# Shaping a nanobody against an Ilyonectria ABM domain protein

A tyrosine in a loop was the most distinctive residue of the binding site on the target, an ABM domain-containing protein from Ilyonectria. Around it, helices and loops offered several glutamates, a histidine and an arginine, along with a nonpolar group of leucine, cysteine and phenylalanine.

Target sequence: MGIELPPIPEGEFIIIGTVYAKPEYLEEIKHLMRRSLQLAESEPGVLDLVVSYHPDEPTTFYAYERYTGREAYEKHTASKEFLEFSNCDFFARPPFIKVTQKI

Starting nanobody: QVQLQESGGGLVQPGGSLRLSCAASGDISDLIFMGWYRQSPGKQRELVATISSDGFEIHVYSVKGRFTISRENAKNAWYLQMNSLKPEDTGVYYCHAIFIGRPASWGQGTQVTVSS

Structure prediction before any mutation:
Amino acid sequence: MGIELPPIPEGEFIIIGTVYAKPEYLEEIKHLMRRSLQLAESEPGVLDLVVSYHPDEPTTFYAYERYTGREAYEKHTASKEFLEFSNCDFFARPPFIKVTQKI
Amino acid sequence: QVQLQESGGGLVQPGGSLRLSCAASGDISDLIFMGWYRQSPGKQRELVATISSDGFEIHVYSVKGRFTISRENAKNAWYLQMNSLKPEDTGVYYCHAIFIGRPASWGQGTQVTVSS
């Protein structure tokens, strides 16, 4: 699945995202998200990457992603780990994404 | 187009064993999960076990320790060894494959019946 972003500002930015999983693929999508989180620990341009959920809504995930810039974001999203996550038929609806900047 | 064919279902007594096989035909170079789902009458399909292309295994709690998933890459095949079968394991078992960038494929199903 190709995810279209709003224009990315120069310099550091933050992505606020929501992922809506199909219930039948919940365990598969969680595995792929965890692989992306593990990859991010080794990417100096990924300053934070956190995915969380509320137990009462177990198929909705909230992402906070902070990047040093466009190049870091493009490197992370071109990875095998991210492409496997983003291009499979796991989503009940398109992910929601907002590009923001730190005050 | 990938086709999946299950085999190995049948009737078995509680405590017995069955081995399900799935053979894939066509191009599976972009396969990322291969596994098994089941459907009991009146219920939705549920995951039983799946294995990722890099070897990570997921089993649902109710079958953990009793079922083993395995794969044979040279034959484009994967298997579900089902031990210590219980009446609640009765259902139609579907072979299932998830691919990058295209719809998942389902087999047509094989009946497993565990009856006393």

All structures and effects on binding described here were computed, not measured. Residues are numbered sequentially along each chain, without an antibody numbering scheme.

In the starting model, that tyrosine, target Tyr25, lay against the binder's framework Tyr37 and against His96 and Ile98 of CDR3, the third binding loop. CDR1 reached target Leu32 and Phe90, while CDR2 faced the helix running through target Glu27, Glu28, His31 and Arg35. Each variant was made from the best design so far, called the parent, and compared with it.

## The binding loops across the site

When F33L and F99L were applied to the binder, predicted binding went down sharply. Phe33 in CDR1 had rested against target Glu28, His31, Leu32 and Phe90, whereas Phe99 in CDR3 only grazed target Cys88. The variant could not be placed reliably on the target. Losing the broad ring at position 33 seemed the likelier cause, though neither swap was tested alone.

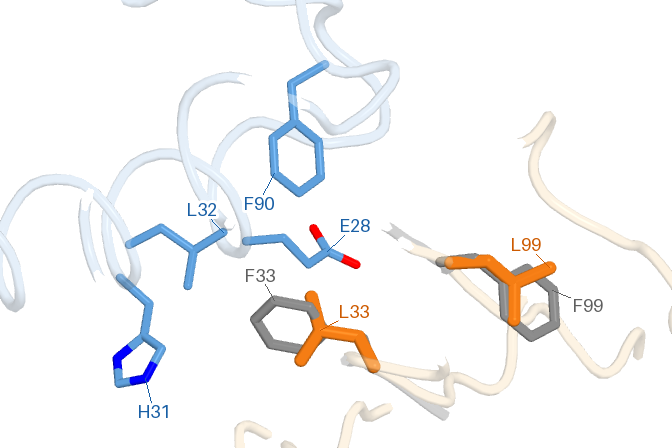
F33L and F99L are laid onto the parent's pose, with old side chains gray, new ones orange, and target Glu28, His31, Leu32 and Phe90 blue. Here and below, any dashes link polar atoms that lie close in one sampled model; some don't hold up in repeat predictions, and the text doesn't count them.

According to the structural model, D54W with G101A greatly decreased binding. Asp54 in CDR2 had formed a salt bridge with target Arg35, and Gly101 in CDR3 a backbone hydrogen bond with target Asn87. Tryptophan removed the charge, and alanine may have restricted the backbone, but no dependable structure emerged to show which mattered.

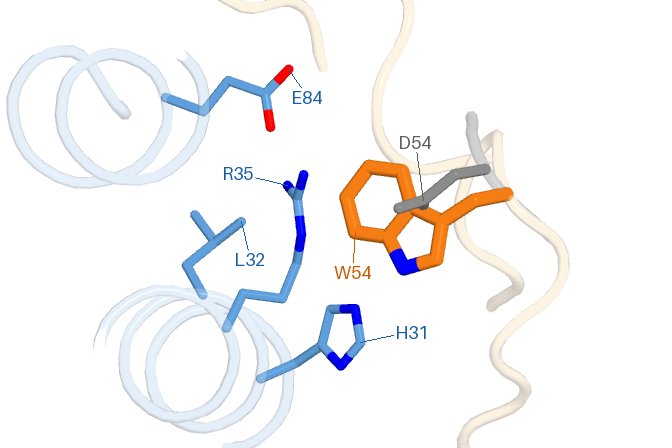
D54W is shown beside target His31, Leu32, Arg35 and Glu84.

For I98E, the predicted direction of binding was steeply downward. Binder Ile98 had nestled among target Tyr25, Glu28, Cys88 and Phe90, and the variant's position was uncertain. A carboxylate was probably a poor fit for largely nonpolar surroundings that already held an acid.

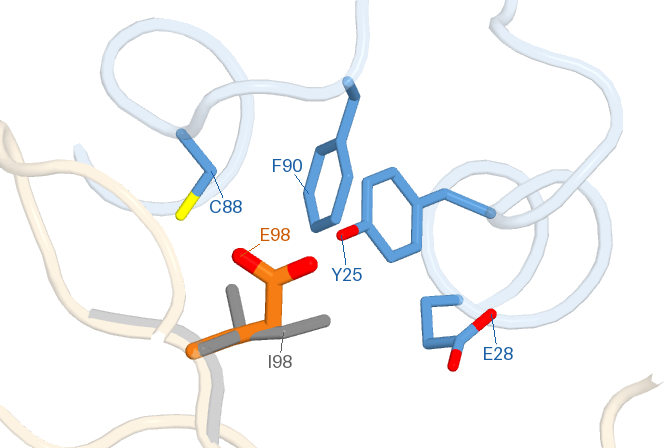
I98E is overlaid on the parent's pose among target Tyr25, Glu28, Cys88 and Phe90.

The S52A, F56V and I100F variant was a keeper, predicted to bind better. In CDR2, Ala52 still brushed target His31 and Val56 still leaned on it, now joined by binder Ile58. In CDR3, Ile100 had met only target Glu84, while Phe100 spread across Leu83, Glu84 and Asn87. A flat ring covering more of that helix was a plausible reason for the gain, but the credit belonged to the swaps together. This variant became the parent.

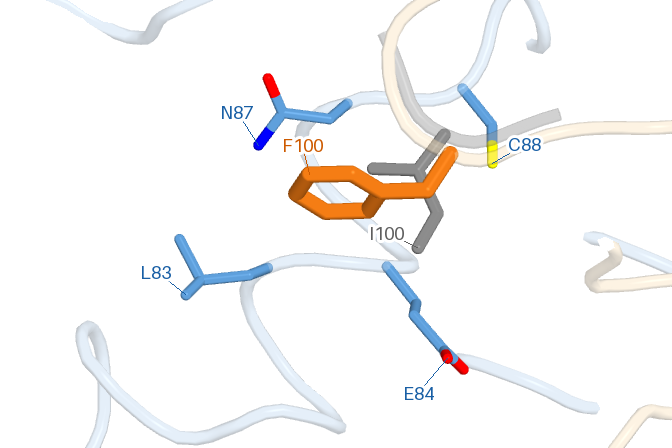
I100F is shown against target Leu83, Glu84, Asn87 and Cys88.

## Around target Tyr25 and Glu28

The variant with T50S and H96F behaved as a compromised binder in the model. Thr50 in CDR2 had pressed against target Glu28, which serine, a methyl group smaller, scarcely reached. Binder His96 had both touched and hydrogen-bonded to target Tyr25. Phe96, with no ring nitrogens, kept neither interaction and only skimmed target Glu28. Either loss could have contributed.

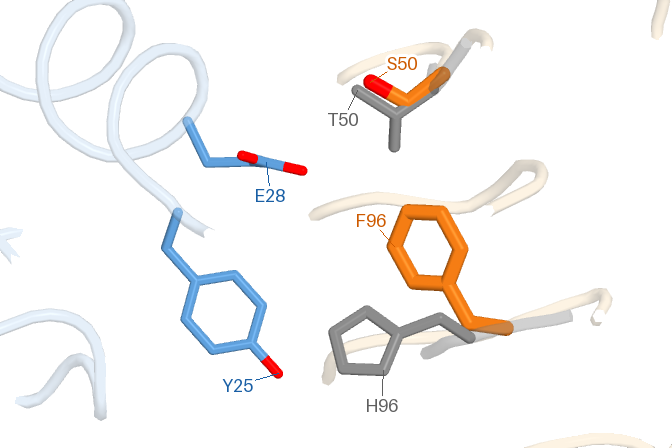
H96F and T50S are shown with target Tyr25 and Glu28.

Applied to the parent, I32H, A52L and I98M strongly disfavored predicted binding. Ile32 in CDR1 had contacted target Leu32, Glu84 and Cys88, binder Ala52 had just reached target His31, and binder Ile98 had sat between target Tyr25 and Phe90. The swaps added polarity, bulk and flexibility at once, and without a trustworthy complex the contacts offered no explanation.

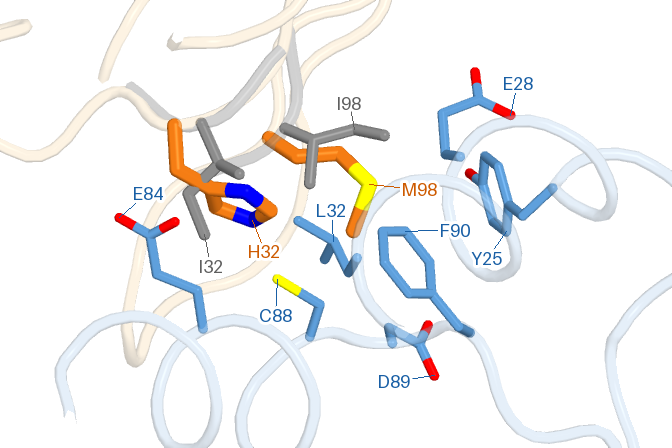
I32H and I98M are laid onto the parent's pose near target Tyr25, Glu28, Leu32, Glu84, Cys88 and Phe90.

When T50Y was applied, computed binding fell a long way. Thr50 had lain against target Glu28, but the tyrosine met Glu27 instead. Binder Ala52 gained contact with target His31, while binder Ile58 lost it and binder Tyr37 lost its packing against target Tyr25. The ring was probably too large for this spot and disturbed its neighbors.

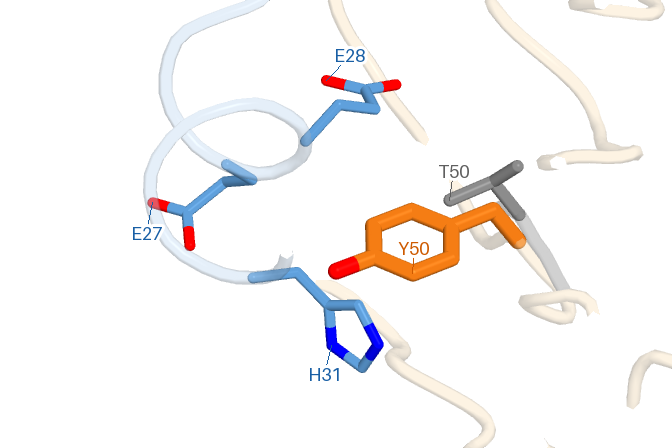
T50Y is shown beside target Glu27, Glu28 and His31.

## The helices bearing target His31 and Glu84

According to the structural model, I32L increased binding. Binder Ile32 had touched target Leu32, Glu84 and Cys88. The leucine kept only Glu84, while binder Ala52 settled more closely against target His31. These contacts did not readily explain the gain, although moving the side chain's branch away from the backbone may have eased the fit of CDR1. The swap was carried into the new parent.

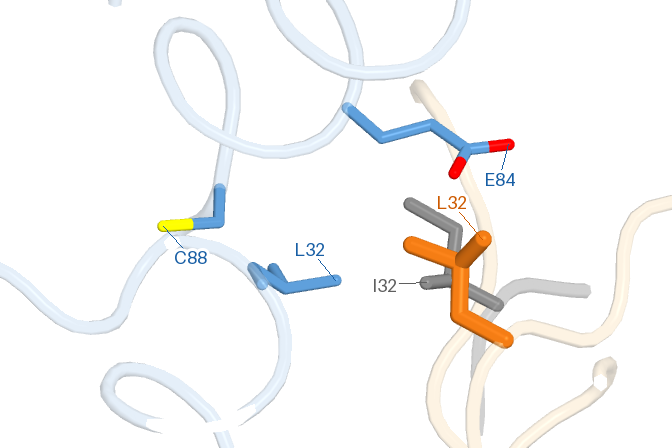
I32L is shown with target Leu32, Glu84 and Cys88.

For S53F with V56Y, predicted binding pointed downward. Ser53 in CDR2 had hardly reached target Arg35, whereas Phe53 lay against both Arg35 and Glu84. Tyr56 kept valine's contact with target His31. Elsewhere, binder Thr50 gained packing with target Glu28, and binder Gly101 its backbone bond to target Asn87. However, binder Phe33 lost target Phe90, and binder Ala52 eased off target His31. New contacts alone did not make a better design.

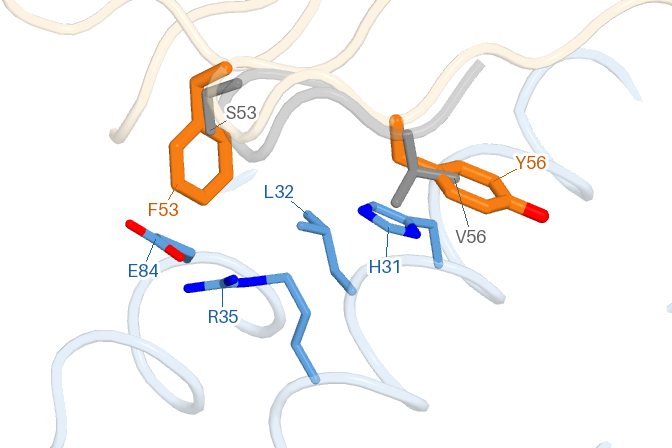
S53F and V56Y are shown near target His31, Leu32, Arg35 and Glu84.

The V56L and F100Y variant was one to drop, expected to bind far worse. Leu56 met target His31 as valine had, and Tyr100 covered target Leu83 and Glu84 as phenylalanine did in this parent. Both swaps added a little bulk, but the unchanged contacts left the large loss unexplained.

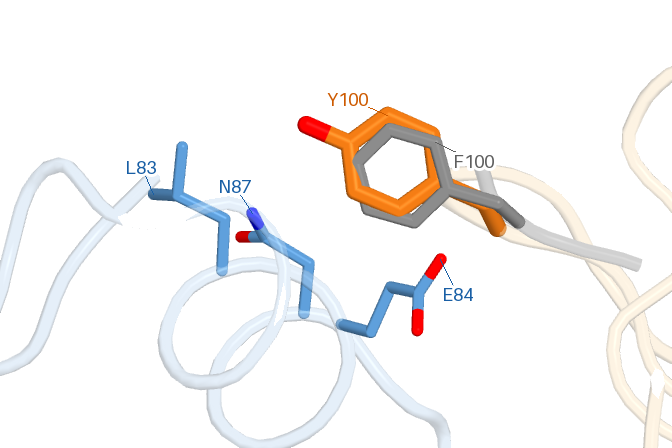
F100Y is shown against target Leu83, Glu84 and Asn87.

## CDR3 and its neighboring loops

Variant A104P behaved as a weaker binder in the prediction. Ala104 in CDR3 had made no lasting contact, and proline only brushed target Tyr25. Because proline restricts the backbone and removes its amide hydrogen, the cost may have come through the shape of the loop.

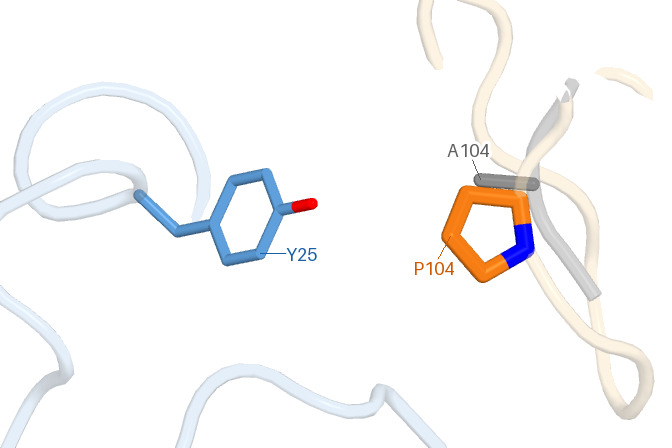
A104P is shown beside target Tyr25.

Applied together to the parent, S53F, I98L and A104P heavily disfavored modelled binding. Binder Phe53 again reached target Arg35 and Glu84, and Pro104 lightly touched target Tyr25 and Asp89. Leu98 kept isoleucine's contacts with target Tyr25 and Phe90 and added Glu28. Since A104P had already been unfavorable alone, the result said little about I98L itself.

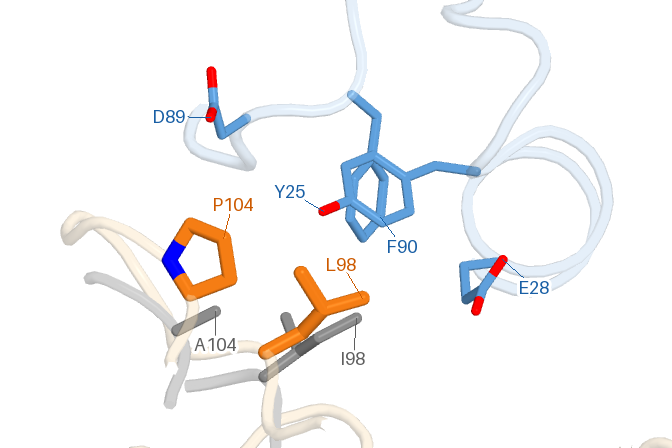
I98L and A104P are shown with target Tyr25, Glu28, Asp89 and Phe90.

When L32G was applied to the binder, predicted binding dropped steeply. The leucine had rested on target Glu84, while glycine held no steady contact. Binder Phe100 also traded target Leu83 for target Leu32. Removing the side chain probably left a gap and loosened CDR1.

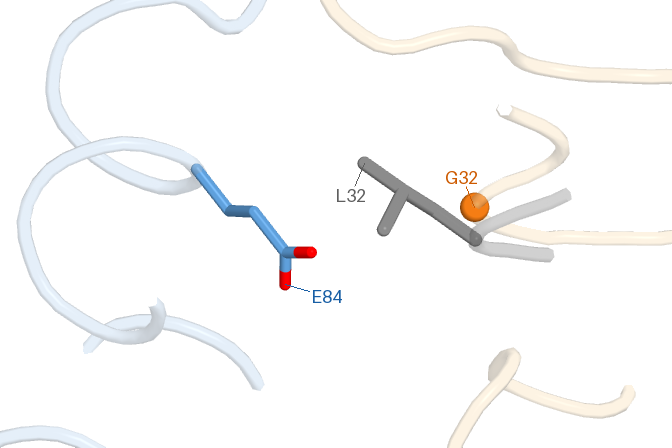
L32G is shown next to target Glu84.

According to the model, I58R with F100Y decreased binding by a wide margin. Ile58 in CDR2 had spanned target Glu27 and His31, and binder Phe100 had covered target Leu83 and Glu84. Arginine might have seemed a natural partner for Glu27, yet no convincing complex formed. Both variants containing F100Y had now fared badly, which cast suspicion on the added hydroxyl without isolating it.

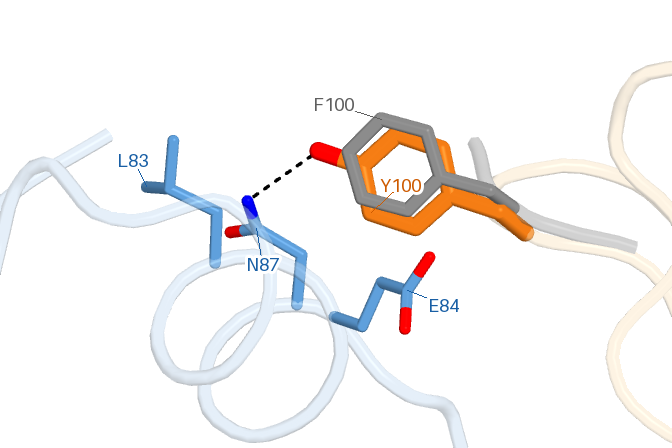
F100Y is shown near target Leu83, Glu84 and Asn87.

## The patch around target Cys88 and Phe90

For L31V with I98L, the computed direction of binding was upward. Position 31 in CDR1 made no steady contact before or after. Ile98 had touched target Tyr25 and Phe90, whereas Leu98 met Tyr25, Glu28 and Cys88. Binder Leu32, Tyr37 and Thr50 gained packing with target Cys88, Glu24 and Glu28, respectively, while binder Phe33 lost target Phe90 and binder Ala52 loosened from target His31. Leucine may have seated the surface better, though Val31 could have helped indirectly. Both swaps entered the new parent.

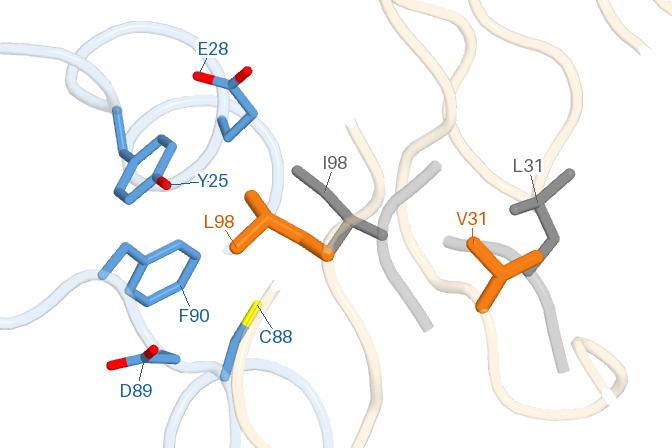
I98L and L31V are shown with target Tyr25, Glu28, Cys88, Asp89 and Phe90.

The F33V, V56A and H96D variant was discarded, predicted to bind much worse. The swaps shrank binder Phe33, which had covered target Glu28, His31 and Leu32, and trimmed binder Val56 beside target His31. They also replaced the histidine that bonded to target Tyr25 with an acid, on an already acidic face. Any of these could explain why the variant found no reliable placement.

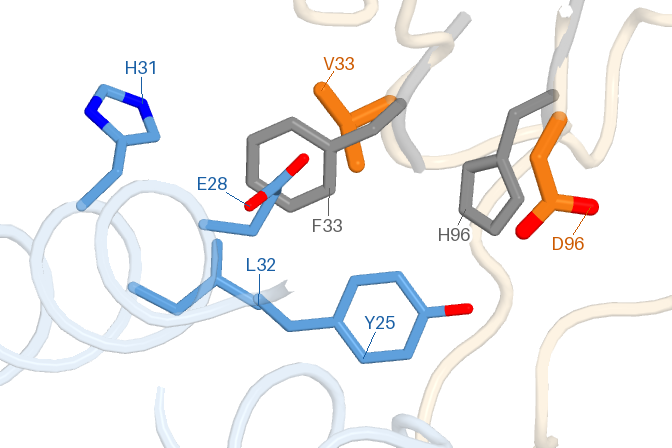
F33V and H96D are overlaid on the parent's pose beside target Tyr25, Glu28, His31 and Leu32.

The variant with L32M and F33Y behaved as a badly compromised binder in the model. Binder Leu32 had contacted target Glu84 and Cys88, next to where binder Phe33 met target Glu28, His31 and Leu32. Both swaps looked conservative, yet the complex became uncertain. This part of CDR1 may have had little tolerance for a longer chain or an extra hydroxyl.

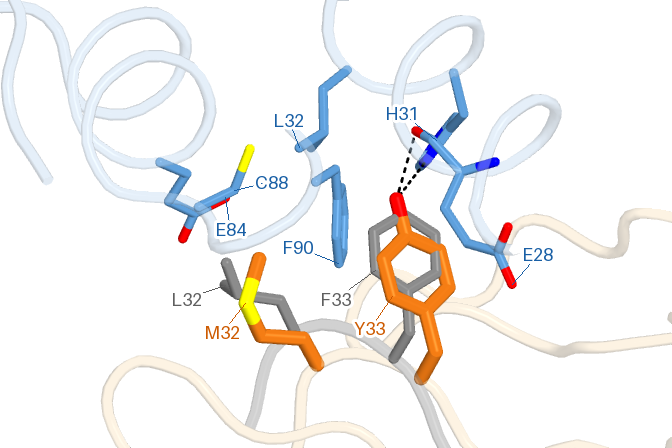
F33Y and L32M are shown among target Glu28, His31, Leu32, Glu84, Cys88 and Phe90.

Applied to the parent, H96R and L98M were predicted to disfavor binding strongly. Arg96 preserved histidine's hydrogen bond and packing with target Tyr25. Met98 also kept Tyr25 but exchanged target Glu28 and Cys88 for Phe90, which binder Phe33 now touched too. Binder Leu32 lost target Cys88, and binder Tyr37 lost its packing against target Glu24 and its hydrogen bond to that residue's backbone. The longer side chains may have nudged the binder out of position.

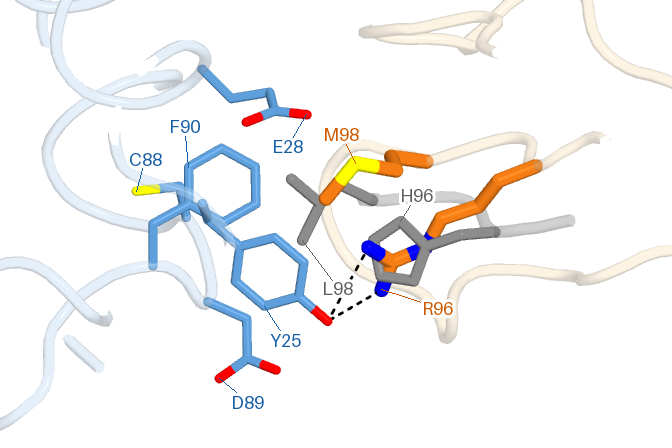
L98M and H96R are shown with target Tyr25, Glu28, Cys88, Asp89 and Phe90.

When L32Y was applied to the binder, expected binding went far down. Leucine had met target Glu84 and Cys88, whereas tyrosine reached target Leu32 and Phe90. Binder Phe33 and Leu98 also gained target Phe90, and binder Ala52 gained target His31. In return, binder Leu98 lost target Glu28 and Cys88, and binder Tyr37 lost packing with target Glu24. The bulky ring seemed to rearrange its neighbors at a net cost.

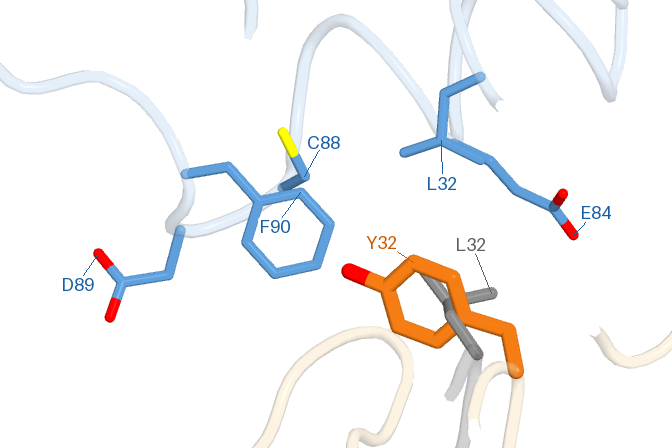
L32Y is shown among target Leu32, Glu84, Cys88, Asp89 and Phe90.

## The whole interface

The best design overall was the parent formed by L31V and I98L, which also carried I32L, S52A, F56V and I100F. It was predicted to bind far better than the starting nanobody, and its interface was modelled with confidence.

Final nanobody: QVQLQESGGGLVQPGGSLRLSCAASGDISDVLFMGWYRQSPGKQRELVATIASDGVEIHVYSVKGRFTISRENAKNAWYLQMNSLKPEDTGVYYCHALFFGRPASWGQGTQVTVSS

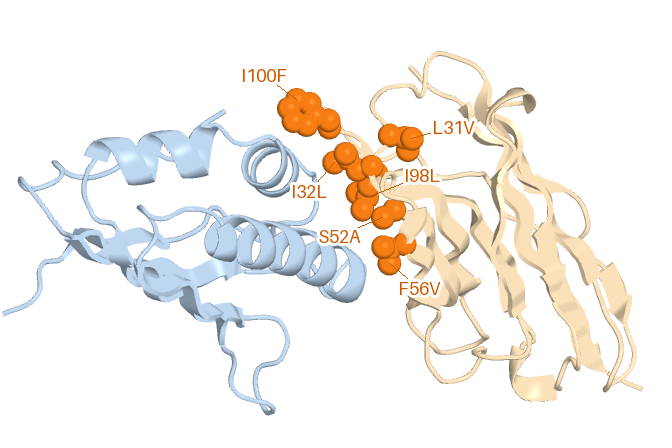
The final complex is shown with the target pale blue, the binder pale orange, and side chains that differ from the start as orange spheres.

The predictions favored closely fitted nonpolar side chains at the center of this site, despite its many acids. These were binder Leu32 against target Glu84 and Cys88, binder Phe33 against target Glu28, His31 and Leu32, and binder Leu98 among target Tyr25, Glu28 and Cys88. Binder Phe100 covered target Leu83, Glu84 and Asn87, while the binder's modestly sized Leu47, Thr50, Val56 and Ile58 lined the target helix from Glu27 to His31. Of the retained swaps, only I32L was tested alone.

The favored designs also kept their polar partners. Binder Tyr37 hydrogen-bonded to target Glu28 and the Glu24 backbone, and binder His96 to target Tyr25, with framework Trp106 packed alongside. The binder's acidic Asp54 paired with target Arg35 and His31, and its Gly101 bonded backbone to backbone with target Asn87.

Single swaps argued against an acid at binder position 98, a large ring at 50, glycine or tyrosine at 32, and proline at 104. Combined swaps cautioned, less firmly, against replacing binder Phe33 or His96, or using methionine at 98 or tyrosine at 100. Overall, the predictions favored refining nonpolar shape while preserving the hydrogen bonds and the salt bridge.